# Reading a nanobody interface on the rod protein FlgB

The most distinctive residue of this site is a valine in the middle of a short target strand. In the starting model, three nonpolar binder side chains converge on it, while charged residues lie close by on the same strand. The target is FlgB, a flagellar basal body rod protein from Planctomycetota (the chain shown may be a single domain). The binder is a nanobody of 118 residues, which makes contact mostly through its three variable loops, CDR1, CDR2 and CDR3.

Target sequence: MSQPLDMVGLLEAGIKAEGLRQQAIASNIANIETPGYRRVDVRFEELLAKAMDSGKAADLGDVEPEVFQSESTPVKSNGNDVNMEMEIGEMLKNSFRQTAYVRLLHKKFAQIETAVNTRE

Starting binder sequence: QVQLVETGGGLVQPGGSLKLSCAASGSISRIFSSGWYRQAPGKQRELVATMYSNHRTNSEDSVKGRFTISRDNAKNTVYLQMNSLKPEDTAVYYCNALIQSGGIQPYWGQGTQVTVSS

Modelled complex:
């Protein structure tokens, strides 16, 4: 009872965040030449860290990803701030994080299955 | 097709109040955020206030305590209650929303003029 359910919810939220990040990256790349477009990003790990630090462990599974327009890159002369090299880097990080979350979730389910099977 | 329609702008004396409304219509799967930006003549468009889908809000320091953002999910409408208006609040106010309609896209309204003058 001590950790498994909270950890599963957290890992599921992480997978959801990475799915949204994948969509945001695709939108940014599709709009690399769109005048006035500002890149879309997803905030999750920062919100999770705040929830963990607050002492209000009110349900870590309640931490939801935020989709927002970031101001993280220089604005070009046409008002667009998409940088392809950055988006490719974000795509690689997105793939790595998604794989990590899925592997951790699988490992957690295997731990739960082992605990269930060792009970009488 | 998604459309944002703003209402509520106008002329008001210093210290007065206005309430802006922005209704979203069309093919909307999900609204991730909605809010308000403003642009005064000769200045860059700046954030005024945004509300995220988890109800967290973000607003510019100069409007904190005077402007309140709220939302009616049933009507897909976001509101900006503006109190204690000052001449420096004079600007065109634009509704902005991040909406999933297929992909995630930002949408903008046409703008509504707010003028604070005696």

Residues are numbered sequentially along each chain. The valine is target Val67. Beside it lie target Leu20, Gln23 and Ala24 on a helix and Val40 and Phe68 on strands; target Arg43, Glu64 and Glu66 form a charged edge. Structures and outcomes alike came from a structure prediction model, and no experiment has checked them. Each variant was compared with the baseline, the best design up to that point.

## The nonpolar center: CDR1 meets CDR3

The first variant combined Phe32Trp + Ile104Asn. In the baseline, Phe32 in CDR1 packed against target Leu20 and Val67, while Ile104 in CDR3 covered target Gln23 and Val67 and made a backbone hydrogen bond to target Ser27. This variant was predicted to lose a great deal of affinity, so the baseline stood. The model gave no reliable placement for either new side chain. Polar Asn104 was probably a poor match for the valine, though the pair cannot be separated.

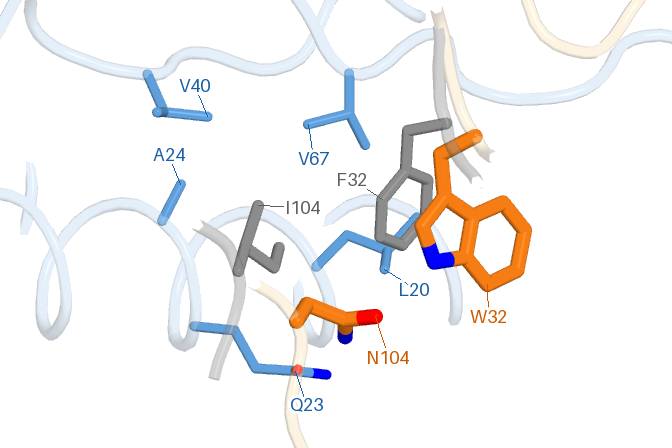
Phe32Trp + Ile104Asn laid onto the earlier pose, with the old side chains in gray, the new ones in orange and target residues, including Leu20, Gln23 and Val67, in blue. Dashes in these pictures mark polar contacts in a single prediction; the text counts only contacts that most of the models share.

The next variant carried Arg30Pro + Gln105Asp. Arg30 in CDR1 had sat near target Lys16, a like charge, and Gln105 in CDR3 had only grazed target Ser27, Asn31 and Tyr37. Under this pair, predicted binding was essentially unaffected, and the baseline was kept. Neither new residue held a steady contact. Binder Ile104 gained target Ala24 and Val40, while Gln100 lost its hydrogen bond to target Gln23. Probably little was at stake, since neither original side chain had a strong favorable contact.

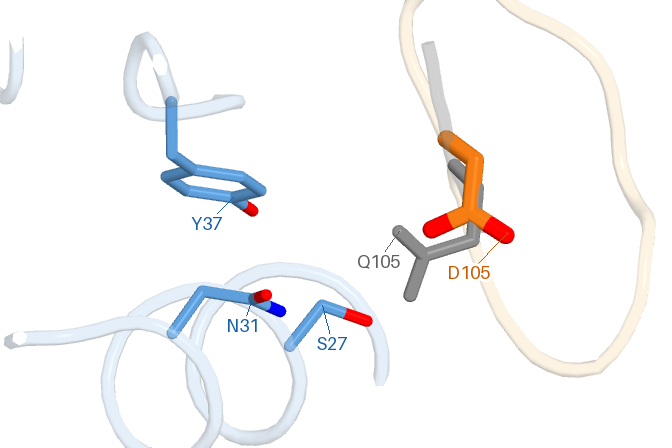
Gln105Asp near target Ser27, Asn31 and Tyr37.

Leu98Ile + Ile104Leu changed two CDR3 residues at once. Leu98 had packed on target Val40, Val67, Phe68 and Gln69; Ile104 had the contacts described above. Should the binder carry both, its affinity for the target was predicted to rise plainly, and the pair entered the baseline. Ile98 gave up Gln69 but kept the other three contacts. Leu104 added target Ala24 and kept its backbone hydrogen bond, and binder Pro106 gained target Val40. Leucine and isoleucine match in size and polarity, so the likely reason is a better fit of shape, with credit shared.

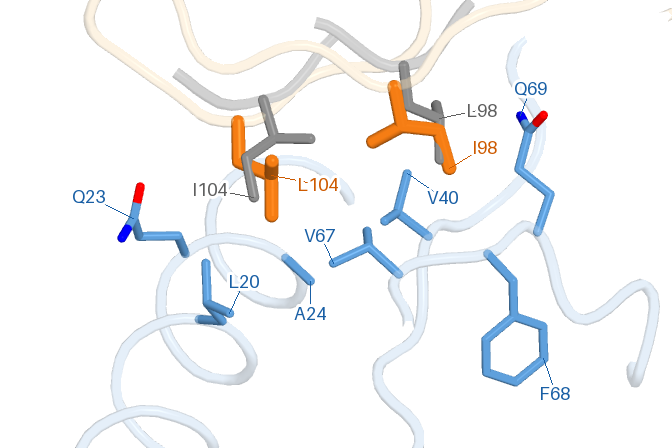
Leu98Ile + Ile104Leu among target residues including Ala24, Val40, Val67 and Phe68.

Phe32Tyr was a single replacement in CDR1, where Phe32 packed on target Leu20 and Val67. In terms of binding the target, it presumably made the binder superior to the baseline, by a plain margin, and Tyr32 was carried forward. The new side chain kept the aromatic ring and touched the same two residues. The listed contacts therefore do not explain the gain.

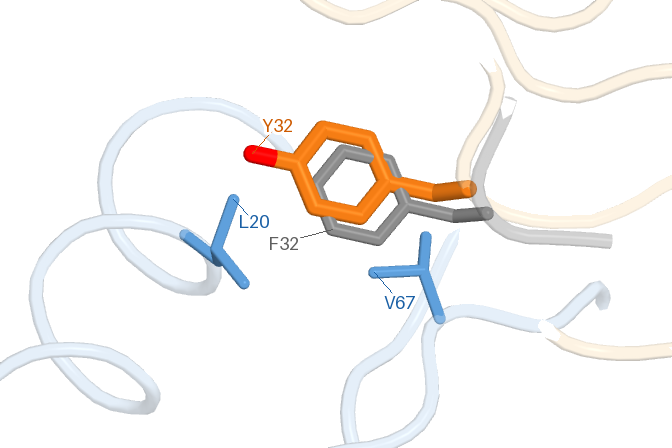
Phe32Tyr beside target Leu20 and Val67.

Tyr32Thr + Asn96Ala followed. Tyr32 packed on target Leu20 and Val67, and Asn96 in CDR3 hydrogen-bonded to target Gln69. The predicted consequence was strongly weakened binding, and the baseline did not change. No dependable placement emerged for either residue. Threonine lacks the ring that had covered the nonpolar pair, which may be part of the reason, but the loss of Asn96 came with it.

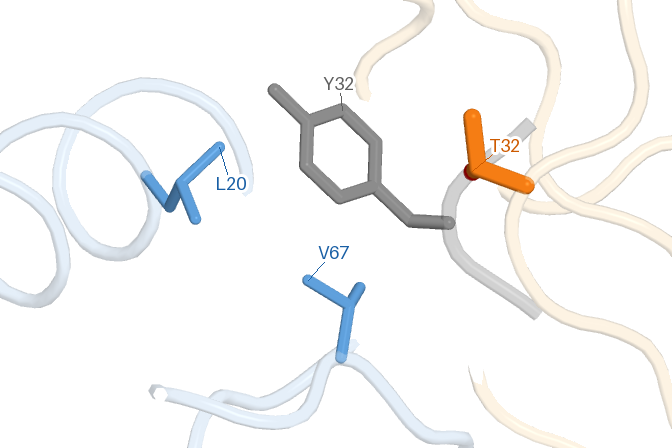
Tyr32Thr laid onto the earlier pose, beside target Leu20 and Val67.

Asn54Ser + Gln105Leu touched CDR2 and CDR3. Asn54 had hydrogen-bonded to target Glu66 in the starting model, but in this baseline it only brushed target Glu64 and Glu66. Gln105 made slight contact with target Ser27 and Asn31. This variant was predicted to gain affinity, plainly, and it became the baseline. Ser54 touched its neighbors as lightly as before, while Leu105 also reached target Tyr37. A nonpolar side chain may suit that aromatic neighbor better, but the pair shares the credit.

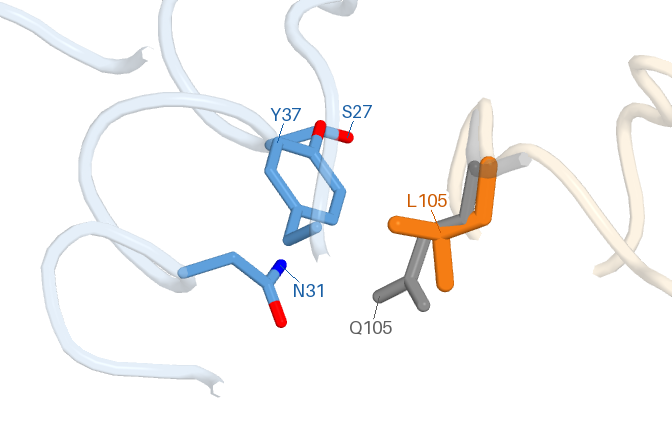
Gln105Leu near target Ser27, Asn31 and Tyr37.

## The charged edge: CDR2 beside Glu66 and Arg43

Tyr52Asn + Ser53Asp altered neighboring CDR2 positions. Tyr52 packed on target Glu66 and hydrogen-bonded to target Arg43; Ser53 lightly touched target Glu64. Under this pair, binding to the target was predicted to be worse, and the baseline stayed. Asn52 hydrogen-bonded to and packed on Glu66 but lost Arg43, and Asp53 found no steady contact. Binder Ser33 lost its hydrogen bond to the backbone of target Val67, and binder Arg56 no longer packed on Glu66. Placing negative Asp53 near Glu64 probably caused repulsion.

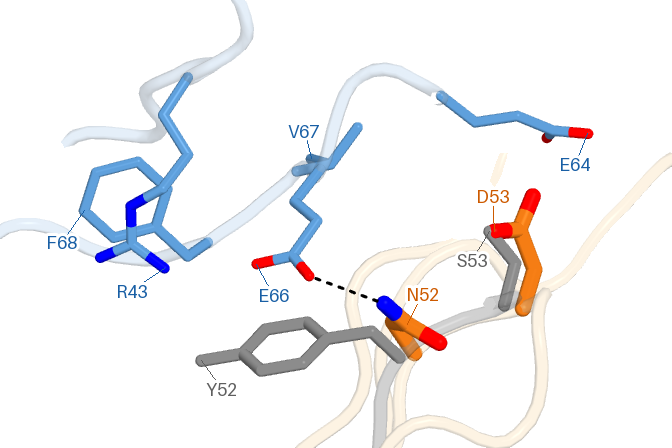
Tyr52Asn + Ser53Asp near target residues including Arg43, Glu64 and Glu66.

Tyr52Ile + Arg56Val came next. Tyr52 had the contacts just described, and Arg56 formed a salt bridge with target Glu66 and packed on it, despite lying near like-charged target Arg43. Should the binder carry both, its affinity was predicted to fall sharply; neither was kept. The model offered no trustworthy placement for the new side chains. Uncharged valine cannot form a salt bridge, a likely contributor, though the loss of Tyr52 is mixed in.

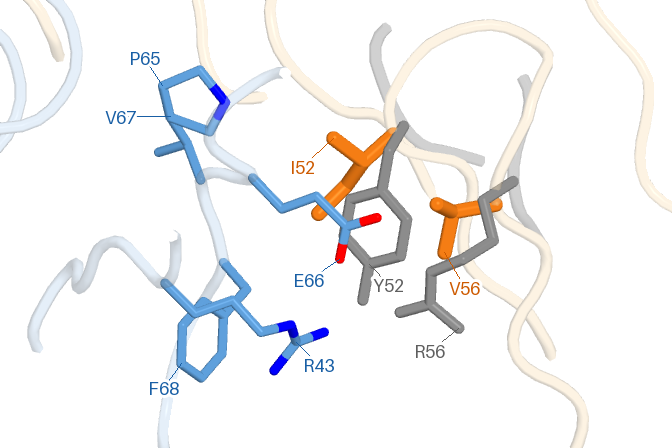
Tyr52Ile + Arg56Val laid onto the earlier pose, near target residues including Arg43 and Glu66.

## The far end of CDR3, around target Tyr37

Leu105Tyr + Pro106Lys changed adjacent residues. Leu105 grazed target Ser27, Asn31 and Tyr37, while Pro106 packed on target Tyr37, Val40 and Gln69. In terms of binding the target, the pair presumably made the binder far inferior to the baseline, which remained in place. Neither new side chain could be placed with confidence. A charged lysine was probably unsuited to the largely nonpolar surface under Pro106, but the effect of Tyr105 is not separated.

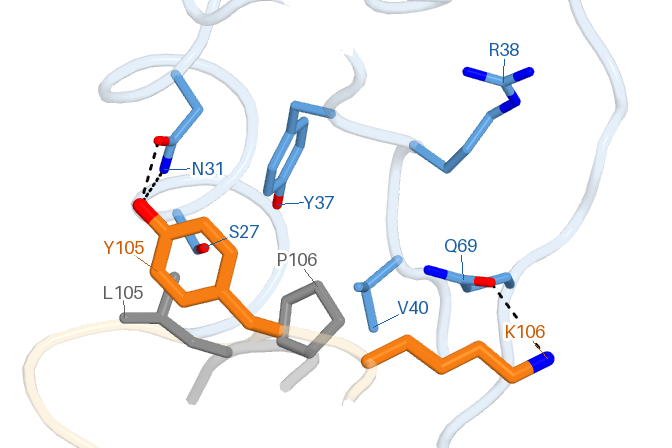
Leu105Tyr + Pro106Lys near target residues including Tyr37, Val40 and Gln69.

## Position 32 and the loops around it

Tyr32Trp returned to the ring over target Leu20 and Val67. The predicted consequence was preserved binding, and Tyr32 stayed in the baseline. Trp32 kept both contacts and added target Pro65. Elsewhere, binder Ser54 gained a backbone hydrogen bond to target Glu64 and Leu104 reached target Val67, but Asn96 lost its hydrogen bond to target Gln69. Keeping an aromatic ring was probably enough to hold affinity.

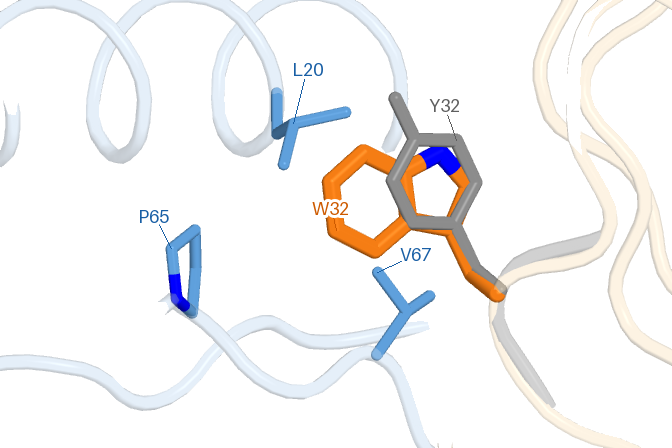
Tyr32Trp beside target Leu20, Pro65 and Val67.

Arg30Lys + Ser54Arg added or retained positive charge in CDR1 and CDR2. Arg30 sat near target Lys16, and Ser54 brushed target Glu64 and Glu66. This variant was predicted to keep its affinity, and the baseline was unchanged. Lys30 remained near Lys16, and Arg54 made no steady contact despite the acids nearby. Binder Tyr52 gained target Phe68 but lost its hydrogen bond to Arg43; Leu104 gained Val67, and Asn96 lost Gln69. These mixed changes may have offset one another.

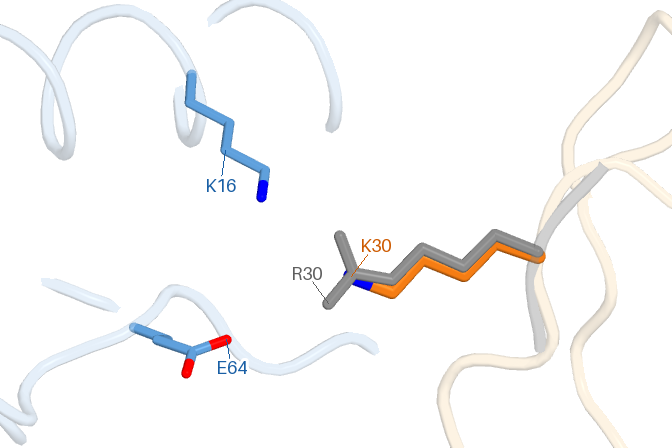
Arg30Lys near target Lys16 and Glu64.

Tyr32His again replaced only the CDR1 ring on target Leu20 and Val67. Under this replacement, predicted binding was unaffected, and Tyr32 was retained. His32 packed on the same two residues. Histidine is smaller and more polar than tyrosine but still aromatic, which probably explains the tolerance.

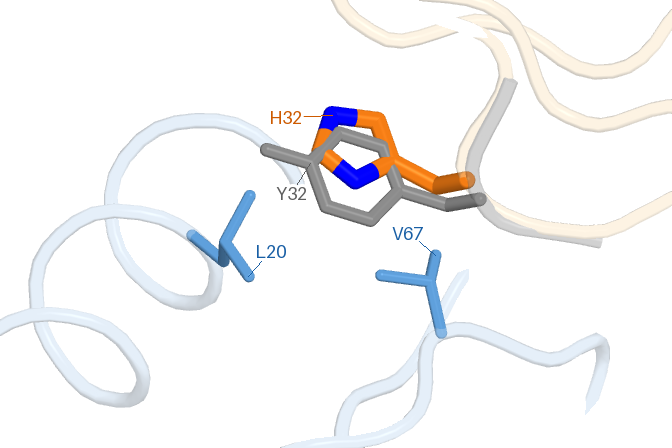
Tyr32His beside target Leu20 and Val67.

Ser54Asp + Ile98Leu joined a CDR2 change to a CDR3 change. Ser54 skimmed target Glu64 and Glu66; Ile98 packed on target Val40, Val67 and Phe68. Should the binder carry both, its affinity was predicted to fall sharply, and the baseline held. Leu98 kept its contacts and regained target Gln69, while Asp54 made no steady contact. The binder's own Tyr37 gained a hydrogen bond to target Glu71, and Leu104 gained Val67, but Tyr52 lost its hydrogen bond to Arg43 and Arg56 its packing on Glu66. Repulsion between Asp54 and the nearby acids is a plausible reason, not an isolated one.

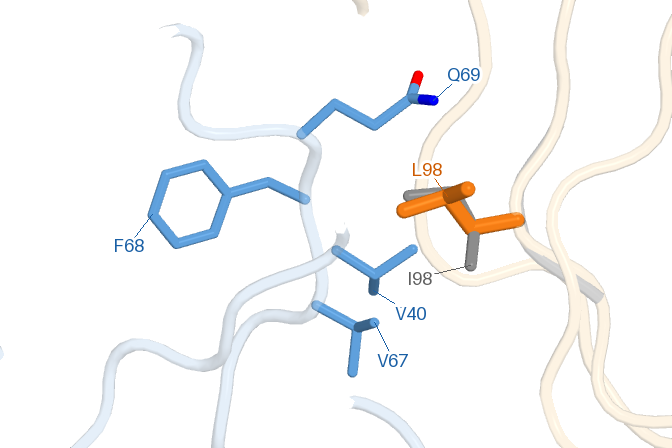
Ile98Leu among target Val40, Val67, Phe68 and Gln69.

Tyr32Phe + Gln100Lys paired the CDR1 ring on target Leu20 and Val67 with Gln100, a CDR3 residue hydrogen-bonded to target Gln23. In terms of binding the target, the pair presumably made the binder on par with the baseline, which was kept. Phe32 held both contacts, and Lys100 still hydrogen-bonded to Gln23. The preserved contacts fit the result.

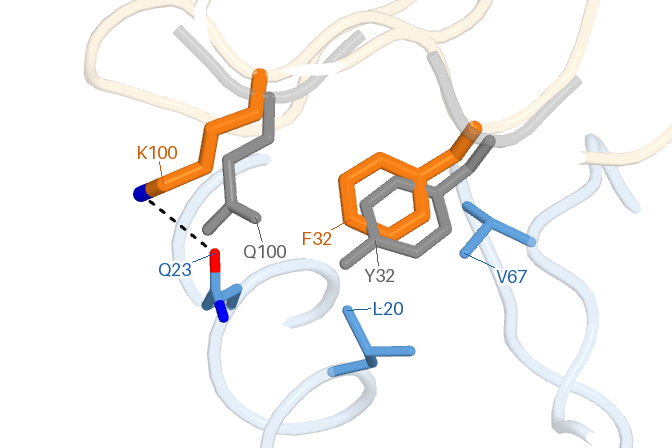
Tyr32Phe + Gln100Lys near target Leu20, Gln23 and Val67.

Tyr32Leu + Leu104Ala altered two nonpolar contacts. Tyr32 packed on target Leu20 and Val67, and Leu104 on target Gln23 and Ala24, with a backbone hydrogen bond to target Ser27. The predicted consequence was strongly weakened binding, and neither replacement was kept. Leu32 touched the same residues. Ala104 kept Gln23 and the backbone bond but lost Ala24, and binder Arg56 stopped packing on Glu66. Alanine's smaller side chain probably left the surface less well covered, though Leu32 may also have contributed.

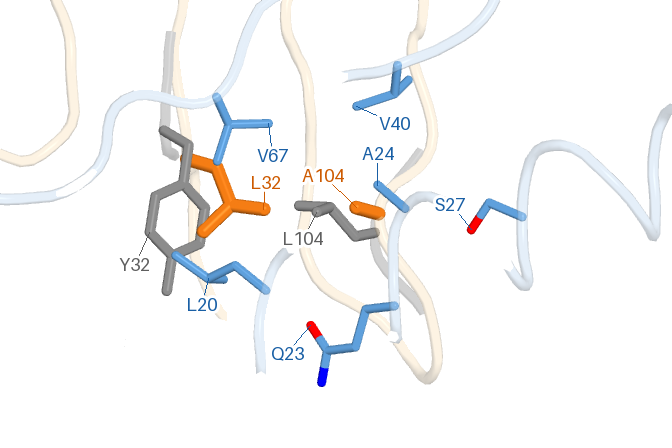
Tyr32Leu + Leu104Ala near target residues including Leu20, Gln23, Ala24 and Val67.

Arg30Lys was then tried alone, at the position near target Lys16. This variant was predicted to keep its affinity, and Arg30 stayed. Lys30 made no steady contact. Leu104 gained target Val67, while Ser33 lost its hydrogen bond to the Val67 backbone and Asn96 its bond to Gln69. Swapping one positive charge for another beside a lysine probably changed little.

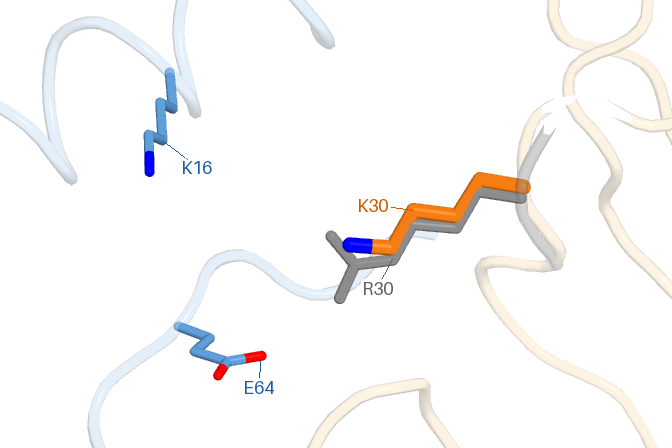
Arg30Lys near target Lys16 and Glu64.

Tyr32Arg + Ser33Pro changed neighbors in CDR1. Tyr32 packed on target Leu20 and Val67, and the Ser33 side chain hydrogen-bonded to the backbone of Val67. Under this pair, predicted binding was far worse, and the baseline remained. Arg32 still touched both residues, and Pro33 packed on Val67 instead of hydrogen-bonding. Leu104 gained Leu20 and Val67, but Tyr52 lost both Arg43 and Glu66, and Asn96 lost Gln69. A positive charge over the nonpolar pair was probably unfavorable; Pro33's share is unknown.

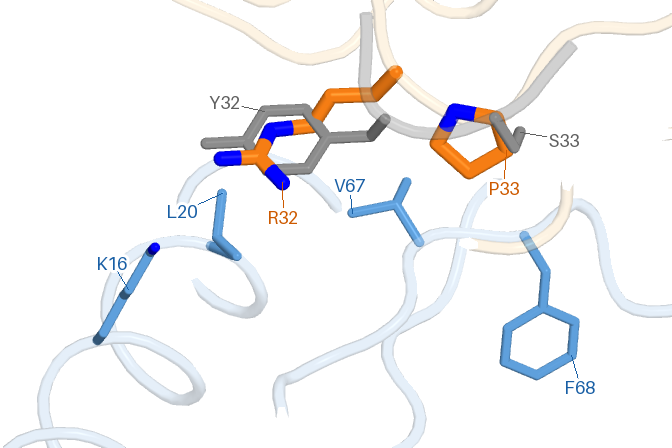
Tyr32Arg + Ser33Pro near target residues including Leu20 and Val67.

## CDR2 and CDR1 once more

Tyr52Trp + Arg56Leu revisited the charged edge, where Tyr52 contacted target Arg43 and Glu66 and Arg56 formed its salt bridge with Glu66. Should the binder carry both, its affinity was predicted to fall sharply, and neither was adopted. Trp52 still packed on Glu66 but lost the hydrogen bond to Arg43, and Leu56 only skimmed Glu66. Loss of the salt bridge is the likeliest reason, though Trp52 came with it.

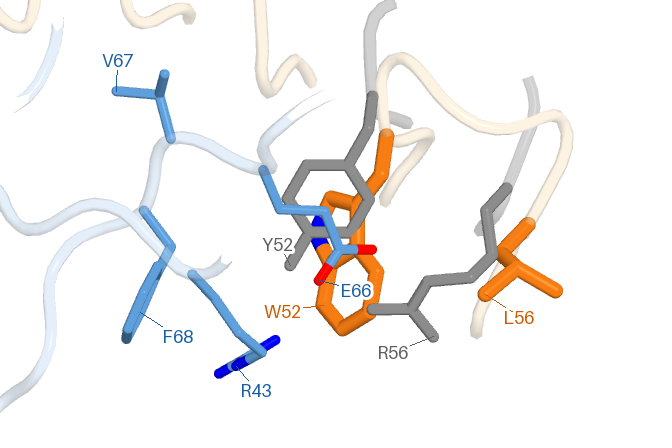
Tyr52Trp + Arg56Leu near target residues including Arg43 and Glu66.

Tyr32Gly removed the side chain that packed on target Leu20 and Val67. In terms of binding the target, it presumably made the binder inferior to the baseline, by a plain margin, so Tyr32 stayed. Gly32 made no steady contact. With no side chain, it probably left the nonpolar pair uncovered.

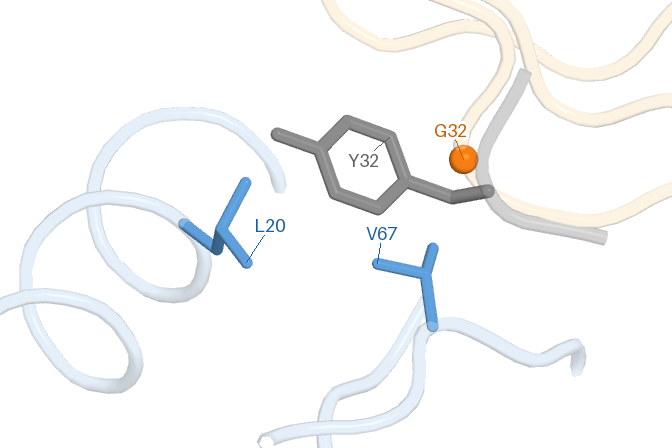
Tyr32Gly beside target Leu20 and Val67.

## The overall best and what this target wants

The best design was the one that took in Asn54Ser + Gln105Leu. Relative to the start it carried Phe32Tyr, Asn54Ser, Leu98Ile, Ile104Leu and Gln105Leu, and it was predicted to bind far better.

Final binder sequence: QVQLVETGGGLVQPGGSLKLSCAASGSISRIYSSGWYRQAPGKQRELVATMYSSHRTNSEDSVKGRFTISRDNAKNTVYLQMNSLKPEDTAVYYCNAIIQSGGLLPYWGQGTQVTVSS

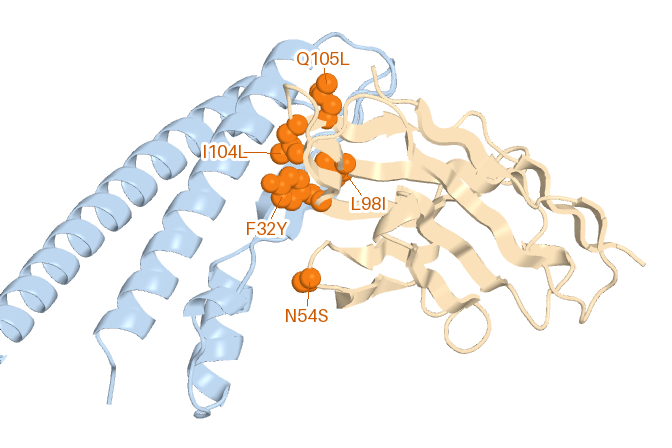
The whole final complex, with the target in pale blue, the binder in pale orange and the side chains that differ from the start as orange spheres.

The predictions favor an aromatic side chain at binder position 32, over target Leu20 and Val67. Tyrosine improved on phenylalanine, tryptophan and histidine held level, and glycine alone was worse. Phenylalanine also held level when paired with Gln100Lys, so the value of tyrosine's hydroxyl is uncertain. Threonine, leucine and arginine all appeared in much poorer pairs.

In CDR3, the predictions favor nonpolar side chains at positions 98 and 104, with isoleucine and leucine respectively the best combination seen. Asparagine or alanine at 104 is best avoided, although each was tested with a partner. Leu105 and Pro106 look worth keeping around target Tyr37, again on paired evidence.

In CDR2, Tyr52 and Arg56 appear to work together against target Arg43 and Glu66. Every variant that changed Tyr52 did worse, and both that removed Arg56's charge did much worse, but Arg56 was never tested alone. Acidic residues at 53 and 54, near target Glu64 and Glu66, are also best avoided, with the same caution about pairs. Position 30 is permissive: lysine alone changed little. Asn96's hydrogen bond to target Gln69 vanished in several variants that held level, so the predictions do not make it essential.